Scientist: The starting design is a 63-residue minibinder against a transcriptional repressor from Candidatus Roizmanbacteria.

The target reads: MEIQVLKKIKQQGNRLTKPRKLISEIFTKVKYPLTAQEIQSLLKNENINIDLTSVYRTINLLVSAGLIDKIDWGDGRKRYEIVRSEKHHHHLVCDNCGTVENIVFKDEQWLIDRIKKKIKFQIKRHSLEFFGLCQKCH

The binder reads: QLKYPGAKTRRERRRARRALTRKIDQVSNKIALYRFKQGDGDSPELEALKKERKALNEERNAL

Folding the sequences together gives this model.
Amino acid sequence: MEIQVLKKIKQQGNRLTKPRKLISEIFTKVKYPLTAQEIQSLLKNENINIDLTSVYRTINLLVSAGLIDKIDWGDGRKRYEIVRSEKHHHHLVCDNCGTVENIVFKDEQWLIDRIKKKIKFQIKRHSLEFFGLCQKCH
Amino acid sequence: QLKYPGAKTRRERRRARRALTRKIDQVSNKIALYRFKQGDGDSPELEALKKERKALNEERNAL
């Protein structure tokens, strides 16, 4: 998985710098969405001190390559996660402790079909995120 | 329990919220580091960090 990310960066003509290698490792090892600030903090812990602009530059490269997803939880901060092979991967977010659970639906076509019966519209993409309380917080 | 019981004005509440947000970010950074180094499994250390973040969120929400 990390090797695939590194190969894709090279295939697009981009240099494999030390920060880019570590950012790729972070996304393959941490299986929940991360902010750019959390990524910067992880790099700093490995003695890689780069500013947020440089972190965003690599993130944007990976998003454009289709290697990571950009996620919006409506709190003013974007989050990023490695693209998974499961097509309908979504998150359950605890409002209290911030625990994130991953959930996969095998089939969402019924929802798309219901929308198409009500409104003629070409649906290109969608986002589905759930917010509430985890088992330890409710 | 509020950590900032004297925050009475709008300005004081904003300052307290910013301070709590910084603390929450620090805990979130520690959680990310733990997961990067130790993986996604549950542990007493990870649960303690989540508990700390929960308490800080509750304090900020009470402002």
């Amino acid at each position: 998985m990390e090797i695939q990310v590194l190969k894709k960066i090279k295939q697009q003509g981009n240099r494999l710098t030390k920060p880019r290698k570590l950012i790729s490792e972070i996304f393959t090892k941490v299986k929940y969405p991360l902010t750019a600030q959390e990524i910067q903090s992880l790099l700093k812990n490995e003695n890689i001190n780069i500013d947020l602009t440089s972190v965003y530059r690599t993130i944007n490269l990976l998003v454009s390559a289709g290697l990571i997803d950009k996620i919006d939880w409506g709190d003013g901060r974007k989050r990023y996660e490695i693209v998974r092979s499961e097509k309908h991967h979504h998150h359950l977010v605890c409002d209290n402790c911030g625990t994130v659970e991953n959930i996969v639906f095998k089939d969402e076509q019924w929802l798309i079909d219901r929308i198409k019966k009500k409104i003629k519209f070409q649906i290109k993409r969608h986002s589905l995120e759930f917010f509430g309380l985890c088992q330890k917080c409710h | 329990q509020l950590k900032y019981p004297g925050a009475k004005t709008r300005r004081e509440r904003r300052r307290a919220r910013r301070a709590l947000t910084r603390k929450i970010d620090q805990v979130s950074n520690k959680i990310a580091l733990y997961r990067f180094k130790q993986g996604d499994g549950d542990s007493p250390e990870l649960e303690a960090l989540k508990k700390e973040r929960k308490a800080l969120n509750e304090e900020r929400n009470a402002l």

How does it sit?

Colleague: Every structure and binding outcome here is a computed prediction, with nothing measured in an assay. On the binder's first helix, Phe36 nestles among target Leu22, Glu25, Ile26, Lys29, Val30 and Leu42. Binder Ala32 and Leu33 also meet Leu42, Arg35 rests against target Tyr32, and binder Asp25 and Lys37 form salt bridges with target Arg77 and Glu46. The second helix lies along the target loop containing Asn96 and Cys97.

Scientist: True or false: D40N, in the binder's loop, changes predicted binding very little.

Colleague: False; predicted binding improves. Asp40 only grazes target Lys29 and Lys31, whereas Asn40 hydrogen-bonds to both backbones and leans on Lys31. An amide can donate hydrogen bonds as well as accept them, which may suit this stretch of backbone. This becomes the working design.

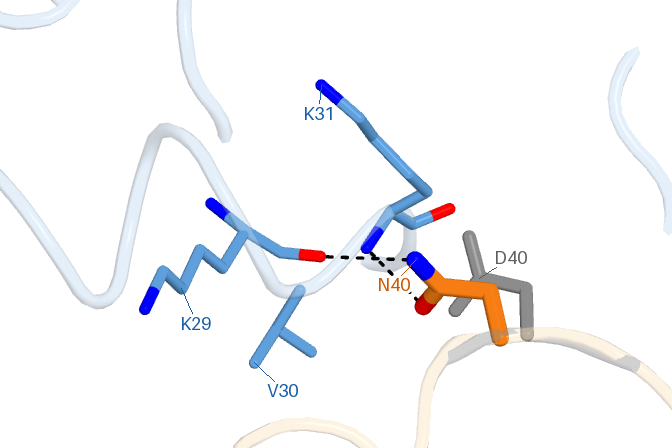
Binder swap D40N beside target Lys29, Val30 and Lys31, with the old side chain gray, the new one orange and target residues blue. Only one of the repeated predictions is pictured each time, with dashes for its possible hydrogen bonds; some don't hold up in repeat predictions, and the text doesn't count them.

Scientist: True or false: with E58Q, on the second helix, the binder no longer binds as well as the working design.

Colleague: False; it is predicted to bind about as well. Glu58 hydrogen-bonds to target Asn96, while Gln58 hardly reaches it, suggesting that this bond is worth little. Glu58 stays.

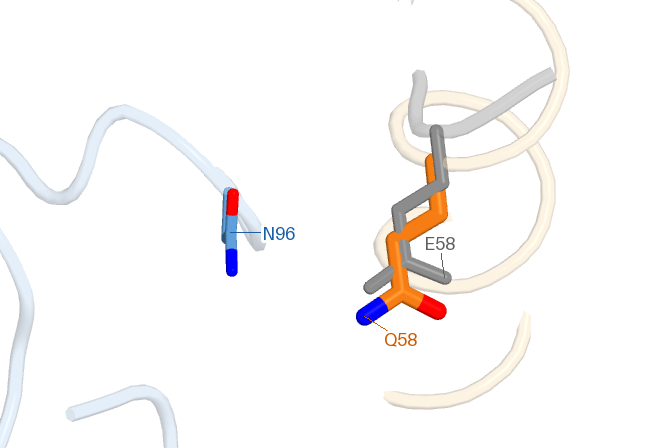
Binder swap E58Q beside target Asn96.

Scientist: What do L33A on the first helix and K54S on the second together do to affinity?

Colleague: They raise predicted affinity, and both carry forward. Ala33 gives up most of leucine's contact with target Leu42 and Asn45. Ser54 stays against target Asn96 and Cys97, loses lysine's contact with Cys137, and adds a hydrogen bond to Asn96. Shorter side chains may let the helices settle more comfortably, but neither swap can be credited alone.

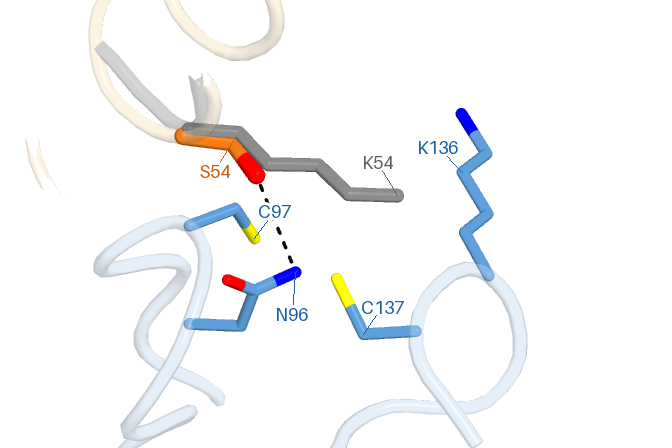
Binder swap K54S with target Asn96, Cys97, Lys136 and Cys137.

Scientist: Does the A32W variant, changed on the first helix, retain less affinity than the working design?

Colleague: Yes, far less in the prediction. Ala32 fits against target Leu42, but with tryptophan the binder cannot be placed reliably. The large ring probably has no room where a methyl group fits, so alanine stays.

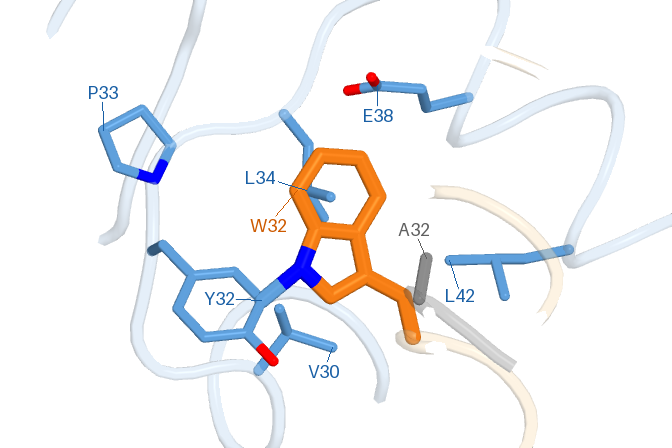
Binder swap A32W near target Val30, Tyr32, Leu34, Glu38 and Leu42.

Scientist: Claim: K50Q, on the second helix, gives about the same binding as the working design. True or false?

Colleague: True, as modelled. Lys50 skims target Cys97 and Thr99, and Gln50 makes a hydrogen bond to Thr99. A bond at the rim may merely replace one to water. The swap is set aside.

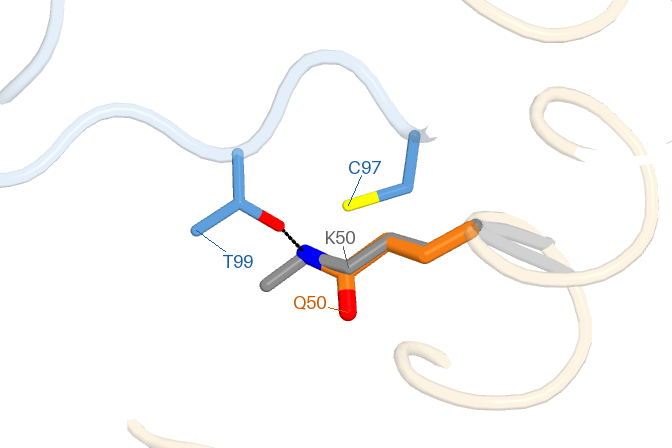
Binder swap K50Q beside target Cys97 and Thr99.

Scientist: Were the binder to carry E58I, how would it fare?

Colleague: Better than the working design, by prediction, so Ile58 is kept. It trades the hydrogen bond to target Asn96 for packing against Asn96 and Cys97. Binder Asn57 and Asn61 gain hydrogen bonds to the target backbone at Cys97 and Asp95, while binder Arg53 loses its bond to Cys97 and binder Glu47 its salt bridge to target Lys136. A branched nonpolar side chain seems to seat this end of the helix against the loop.

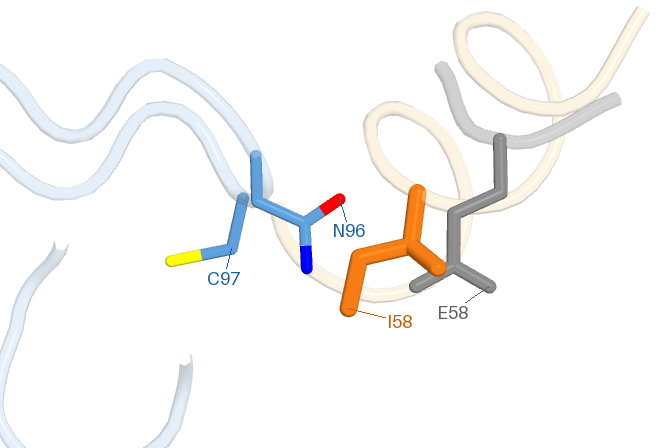
Binder swap E58I beside target Asn96 and Cys97.

Scientist: True or false: F36Y, on the first helix, changes binding very little.

Colleague: True, according to the prediction. Either ring lies against target Glu25, Ile26, Lys29 and Val30. Tyrosine adds a hydrogen bond to Glu25 and touches target Leu42 in place of Leu22 and Glu46. The shared aromatic ring probably does most of the work, and Phe36 remains.

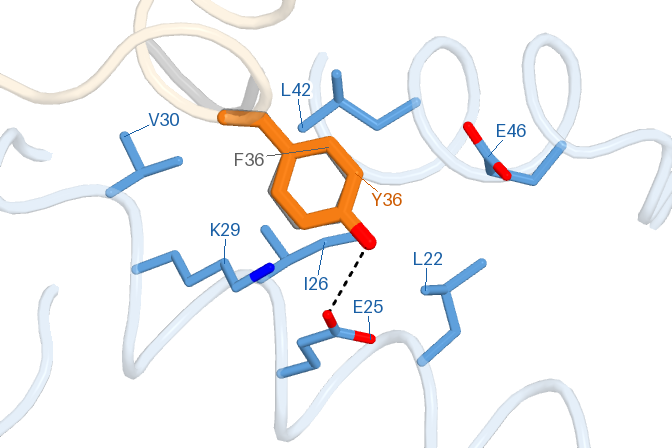
Binder swap F36Y among target Leu22, Glu25, Ile26, Lys29, Val30, Leu42 and Glu46.

Scientist: True or false: with I58V, the binder falls behind the working design.

Colleague: False; computed binding is about as good. Valine covers target Asn96 and Cys97 as isoleucine does, so the smaller branched side chain appears sufficient. The working design keeps Ile58.

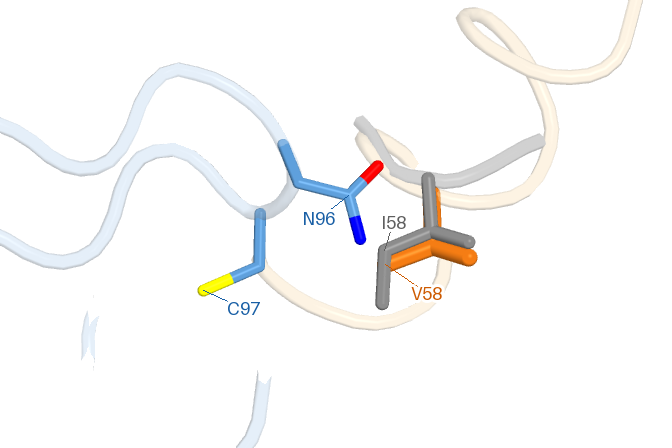
Binder swap I58V beside target Asn96 and Cys97.

Scientist: What does pairing S28R, on the first helix, with N40D do to affinity?

Colleague: It reduces predicted affinity, and neither is kept. Ser28 scarcely meets target Glu38; Arg28 forms a salt bridge with it but also approaches the positive charge of target Arg79. Asp40 keeps the bond to target Lys31's backbone, losing the one to Lys29 and the contact with Val30. Undoing the first step plausibly contributes, though the arginine's own effect remains unclear.

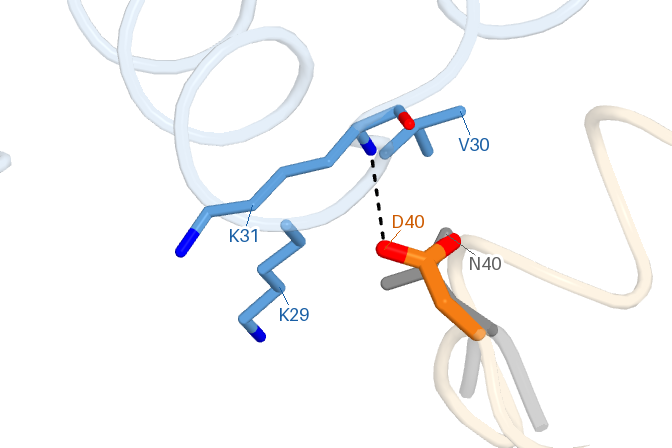
Binder swap N40D beside target Lys29, Val30 and Lys31.

Scientist: Does the A32L variant retain less affinity than the working design?

Colleague: Yes, it is predicted to retain much less. Leucine reaches target Val30, Leu34 and Glu38 in addition to alanine's partner, Leu42. Meanwhile binder Arg35 and Asn40 come off Val30, and binder Asn57 loses its bond to target Cys97. The added bulk may wedge the binder out of position despite the extra contacts. Ala32 stays.

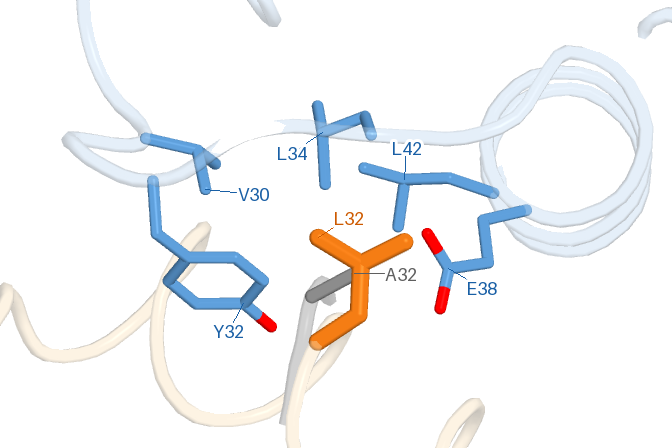
Binder swap A32L among target Val30, Tyr32, Leu34, Glu38 and Leu42.

Scientist: Claim: a variant with A33H and I58Q binds about as well as the working design. True or false?

Colleague: False; its modelled binding is worse, so both are dropped. His33 hydrogen-bonds to target Asn45, which alanine only brushes. Gln58 loses isoleucine's close fit with target Asn96 and Cys97, and binder Asn57's bond to Cys97 goes too. The earlier swaps at position 58 make glutamine a likely contributor, but this step cannot separate it from histidine.

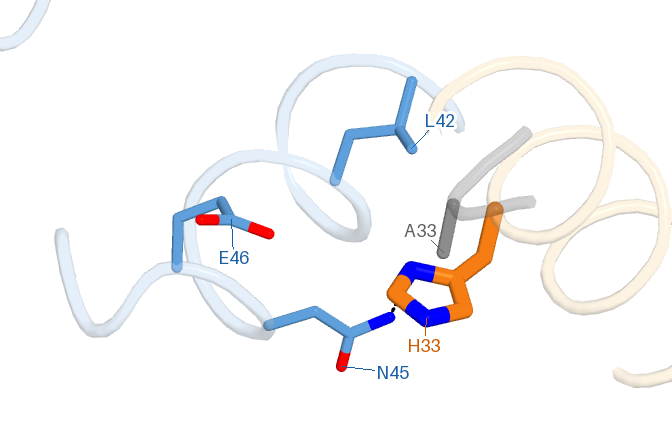
Binder swap A33H beside target Leu42, Asn45 and Glu46.

Scientist: Were the binder's loop to carry N40Y, how would it fare?

Colleague: Its expected binding is worse than the working design's. Tyr40 finds no lasting partner, giving up asparagine's hydrogen bonds to the backbone of target Lys29 and Lys31 and its contact with Val30. A compact amide apparently fits where a long aromatic side chain does not. Asn40 is retained.

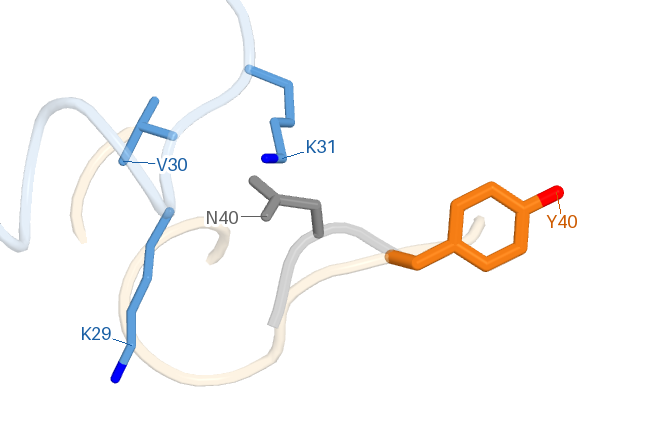
Binder swap N40Y with target Lys29, Val30 and Lys31.

Scientist: True or false: A32E changes binding very little.

Colleague: False; predicted binding deteriorates sharply, and the swap is rejected. No trustworthy arrangement of the complex emerges, so there are no new contacts to interpret. Burying a charge against target Leu42 could be costly, but size is the simpler inference, since tryptophan and leucine also fare far worse than alanine.

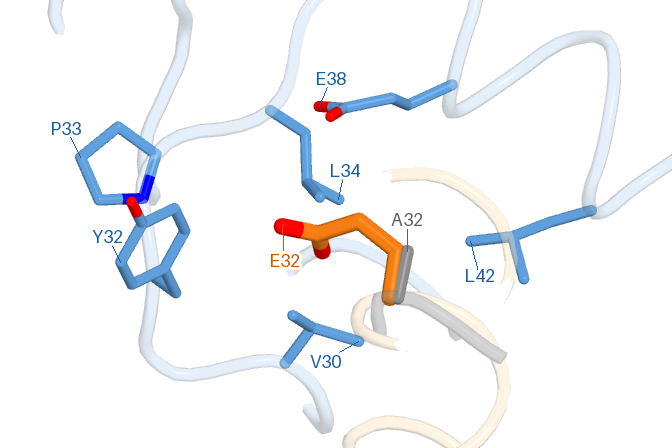
Binder swap A32E, laid onto the earlier design's pose, near target Val30, Tyr32, Leu34, Glu38 and Leu42.

Scientist: True or false: with R35L on the first helix and R53V on the second, the binder no longer binds as well.

Colleague: False; the prediction puts it level with the working design. Leu35 preserves arginine's packing against target Val30 and Tyr32. Binder Arg53 has only glancing contact by now, as does Val53. Neither charge looks essential, although the two effects could offset each other. Both arginines stay.

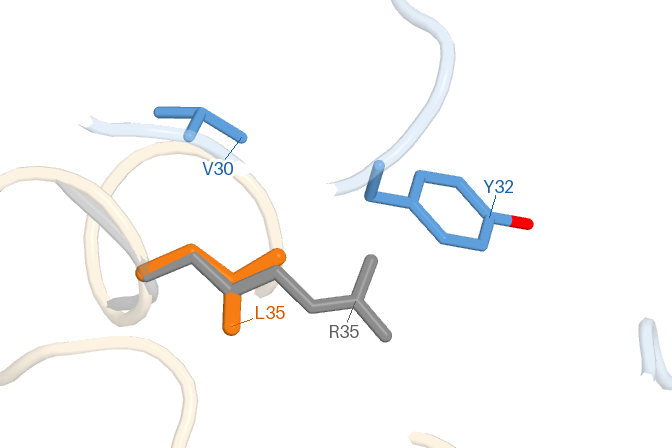
Binder swap R35L beside target Val30 and Tyr32.

Scientist: What happens to affinity with A33K and I58K together?

Colleague: Computed affinity falls. Lys33 rests against target Asn45 more fully than alanine does, but Lys58 merely skims target Asn96, and binder Asn57 lets go of target Cys97. Binder Glu47 and Arg53 recover their earlier bonds, apparently without compensating. Lost nonpolar packing at 58 may explain it, though neither lysine is tested alone. Neither is adopted.

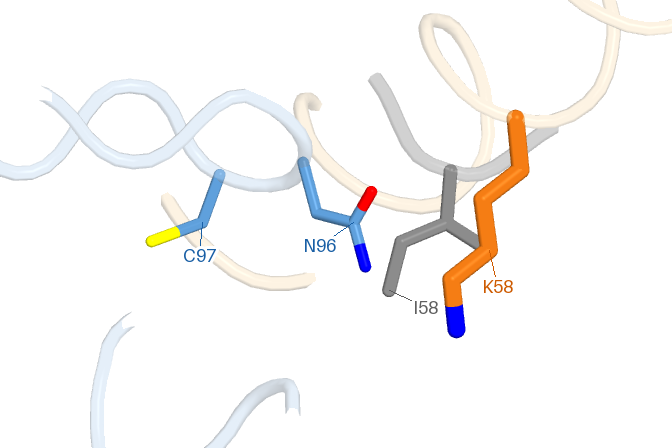
Binder swap I58K beside target Asn96 and Cys97.

Scientist: Does the R35Q variant retain less affinity than the working design?

Colleague: Yes, less by prediction. Gln35 still meets target Val30 but loses Tyr32. Arginine and leucine both cover the pair, so what matters is probably enough side-chain surface to lie against that tyrosine. Arg35 remains.

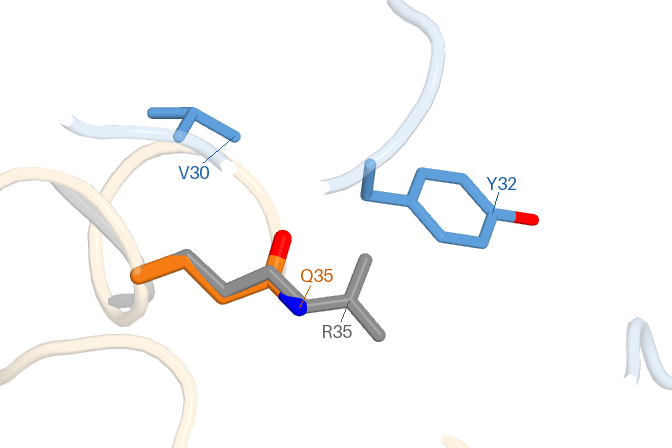
Binder swap R35Q beside target Val30 and Tyr32.

Scientist: Claim: N29V, on the first helix, leaves binding about equal to the working design's. True or false?

Colleague: True; predicted binding is about equal. Val29 keeps asparagine's contact with target Ser41 and adds Glu38. Binder Arg53 gains a hydrogen bond to target Tyr32, while binder Asn40 slips off target Val30. These shifts bring no clear net benefit, and Asn29 stays.

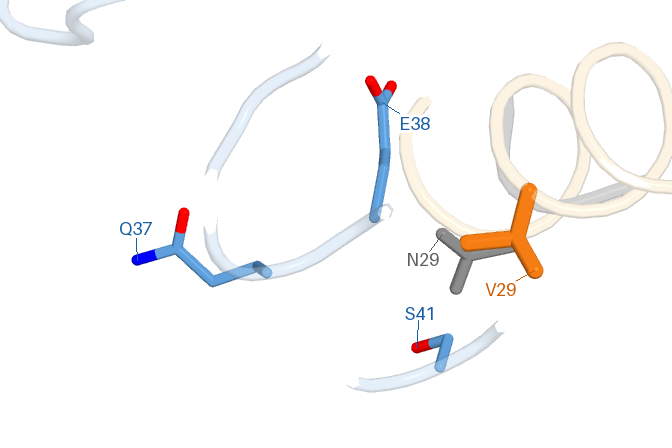
Binder swap N29V near target Gln37, Glu38 and Ser41.

Scientist: Which design comes out best overall?

Colleague: The one carrying L33A, D40N, K54S and E58I. Its predicted binding is far better than the starting design's, and its interface is modelled with confidence.

Its sequence is: QLKYPGAKTRRERRRARRALTRKIDQVSNKIAAYRFKQGNGDSPELEALKKERSALNIERNAL

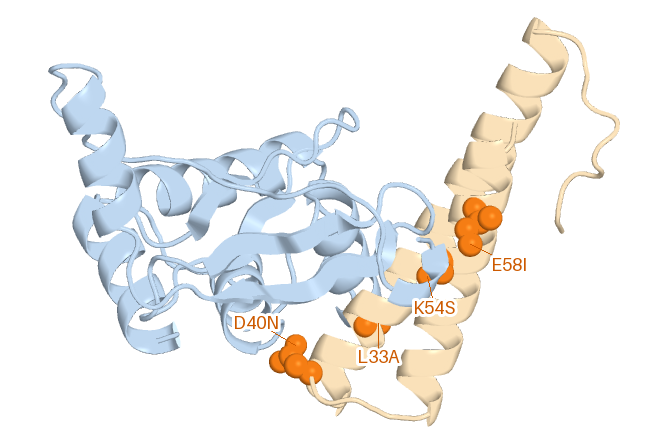
The whole final complex, with the target pale blue, the binder pale orange and the side chains that differ from the start as orange spheres.

Scientist: So what does this target want from a binder?

Colleague: On the binder's first helix, the predictions favor a tiny side chain at 32, with alanine facing target Leu42. Position 36 holds an aromatic ring against target Ile26, Lys29 and Val30, and phenylalanine and tyrosine serve alike. Position 35 does best when it covers both target Val30 and Tyr32, as arginine does and leucine does in a paired swap. The salt bridges from binder Asp25 and Lys37 are present in the best design, but no swap tests their worth.

In the binder's loop, they favor asparagine at 40, bonding to the backbone of target Lys29 and Lys31. On the second helix, they favor isoleucine or valine at 58 against target Asn96 and Cys97, with binder Asn57 and Asn61 bonding to that loop's backbone. The binder's small Ala33 and Ser54 are supported only as a pair.

Above all, the predictions argue against bulk at 32, followed by aspartate or tyrosine at 40, glutamine at 35 and long polar side chains at 58. An extra hydrogen bond or contact, as at 50 or 29, does not by itself improve predicted binding, so each new contact needs weighing against what it displaces.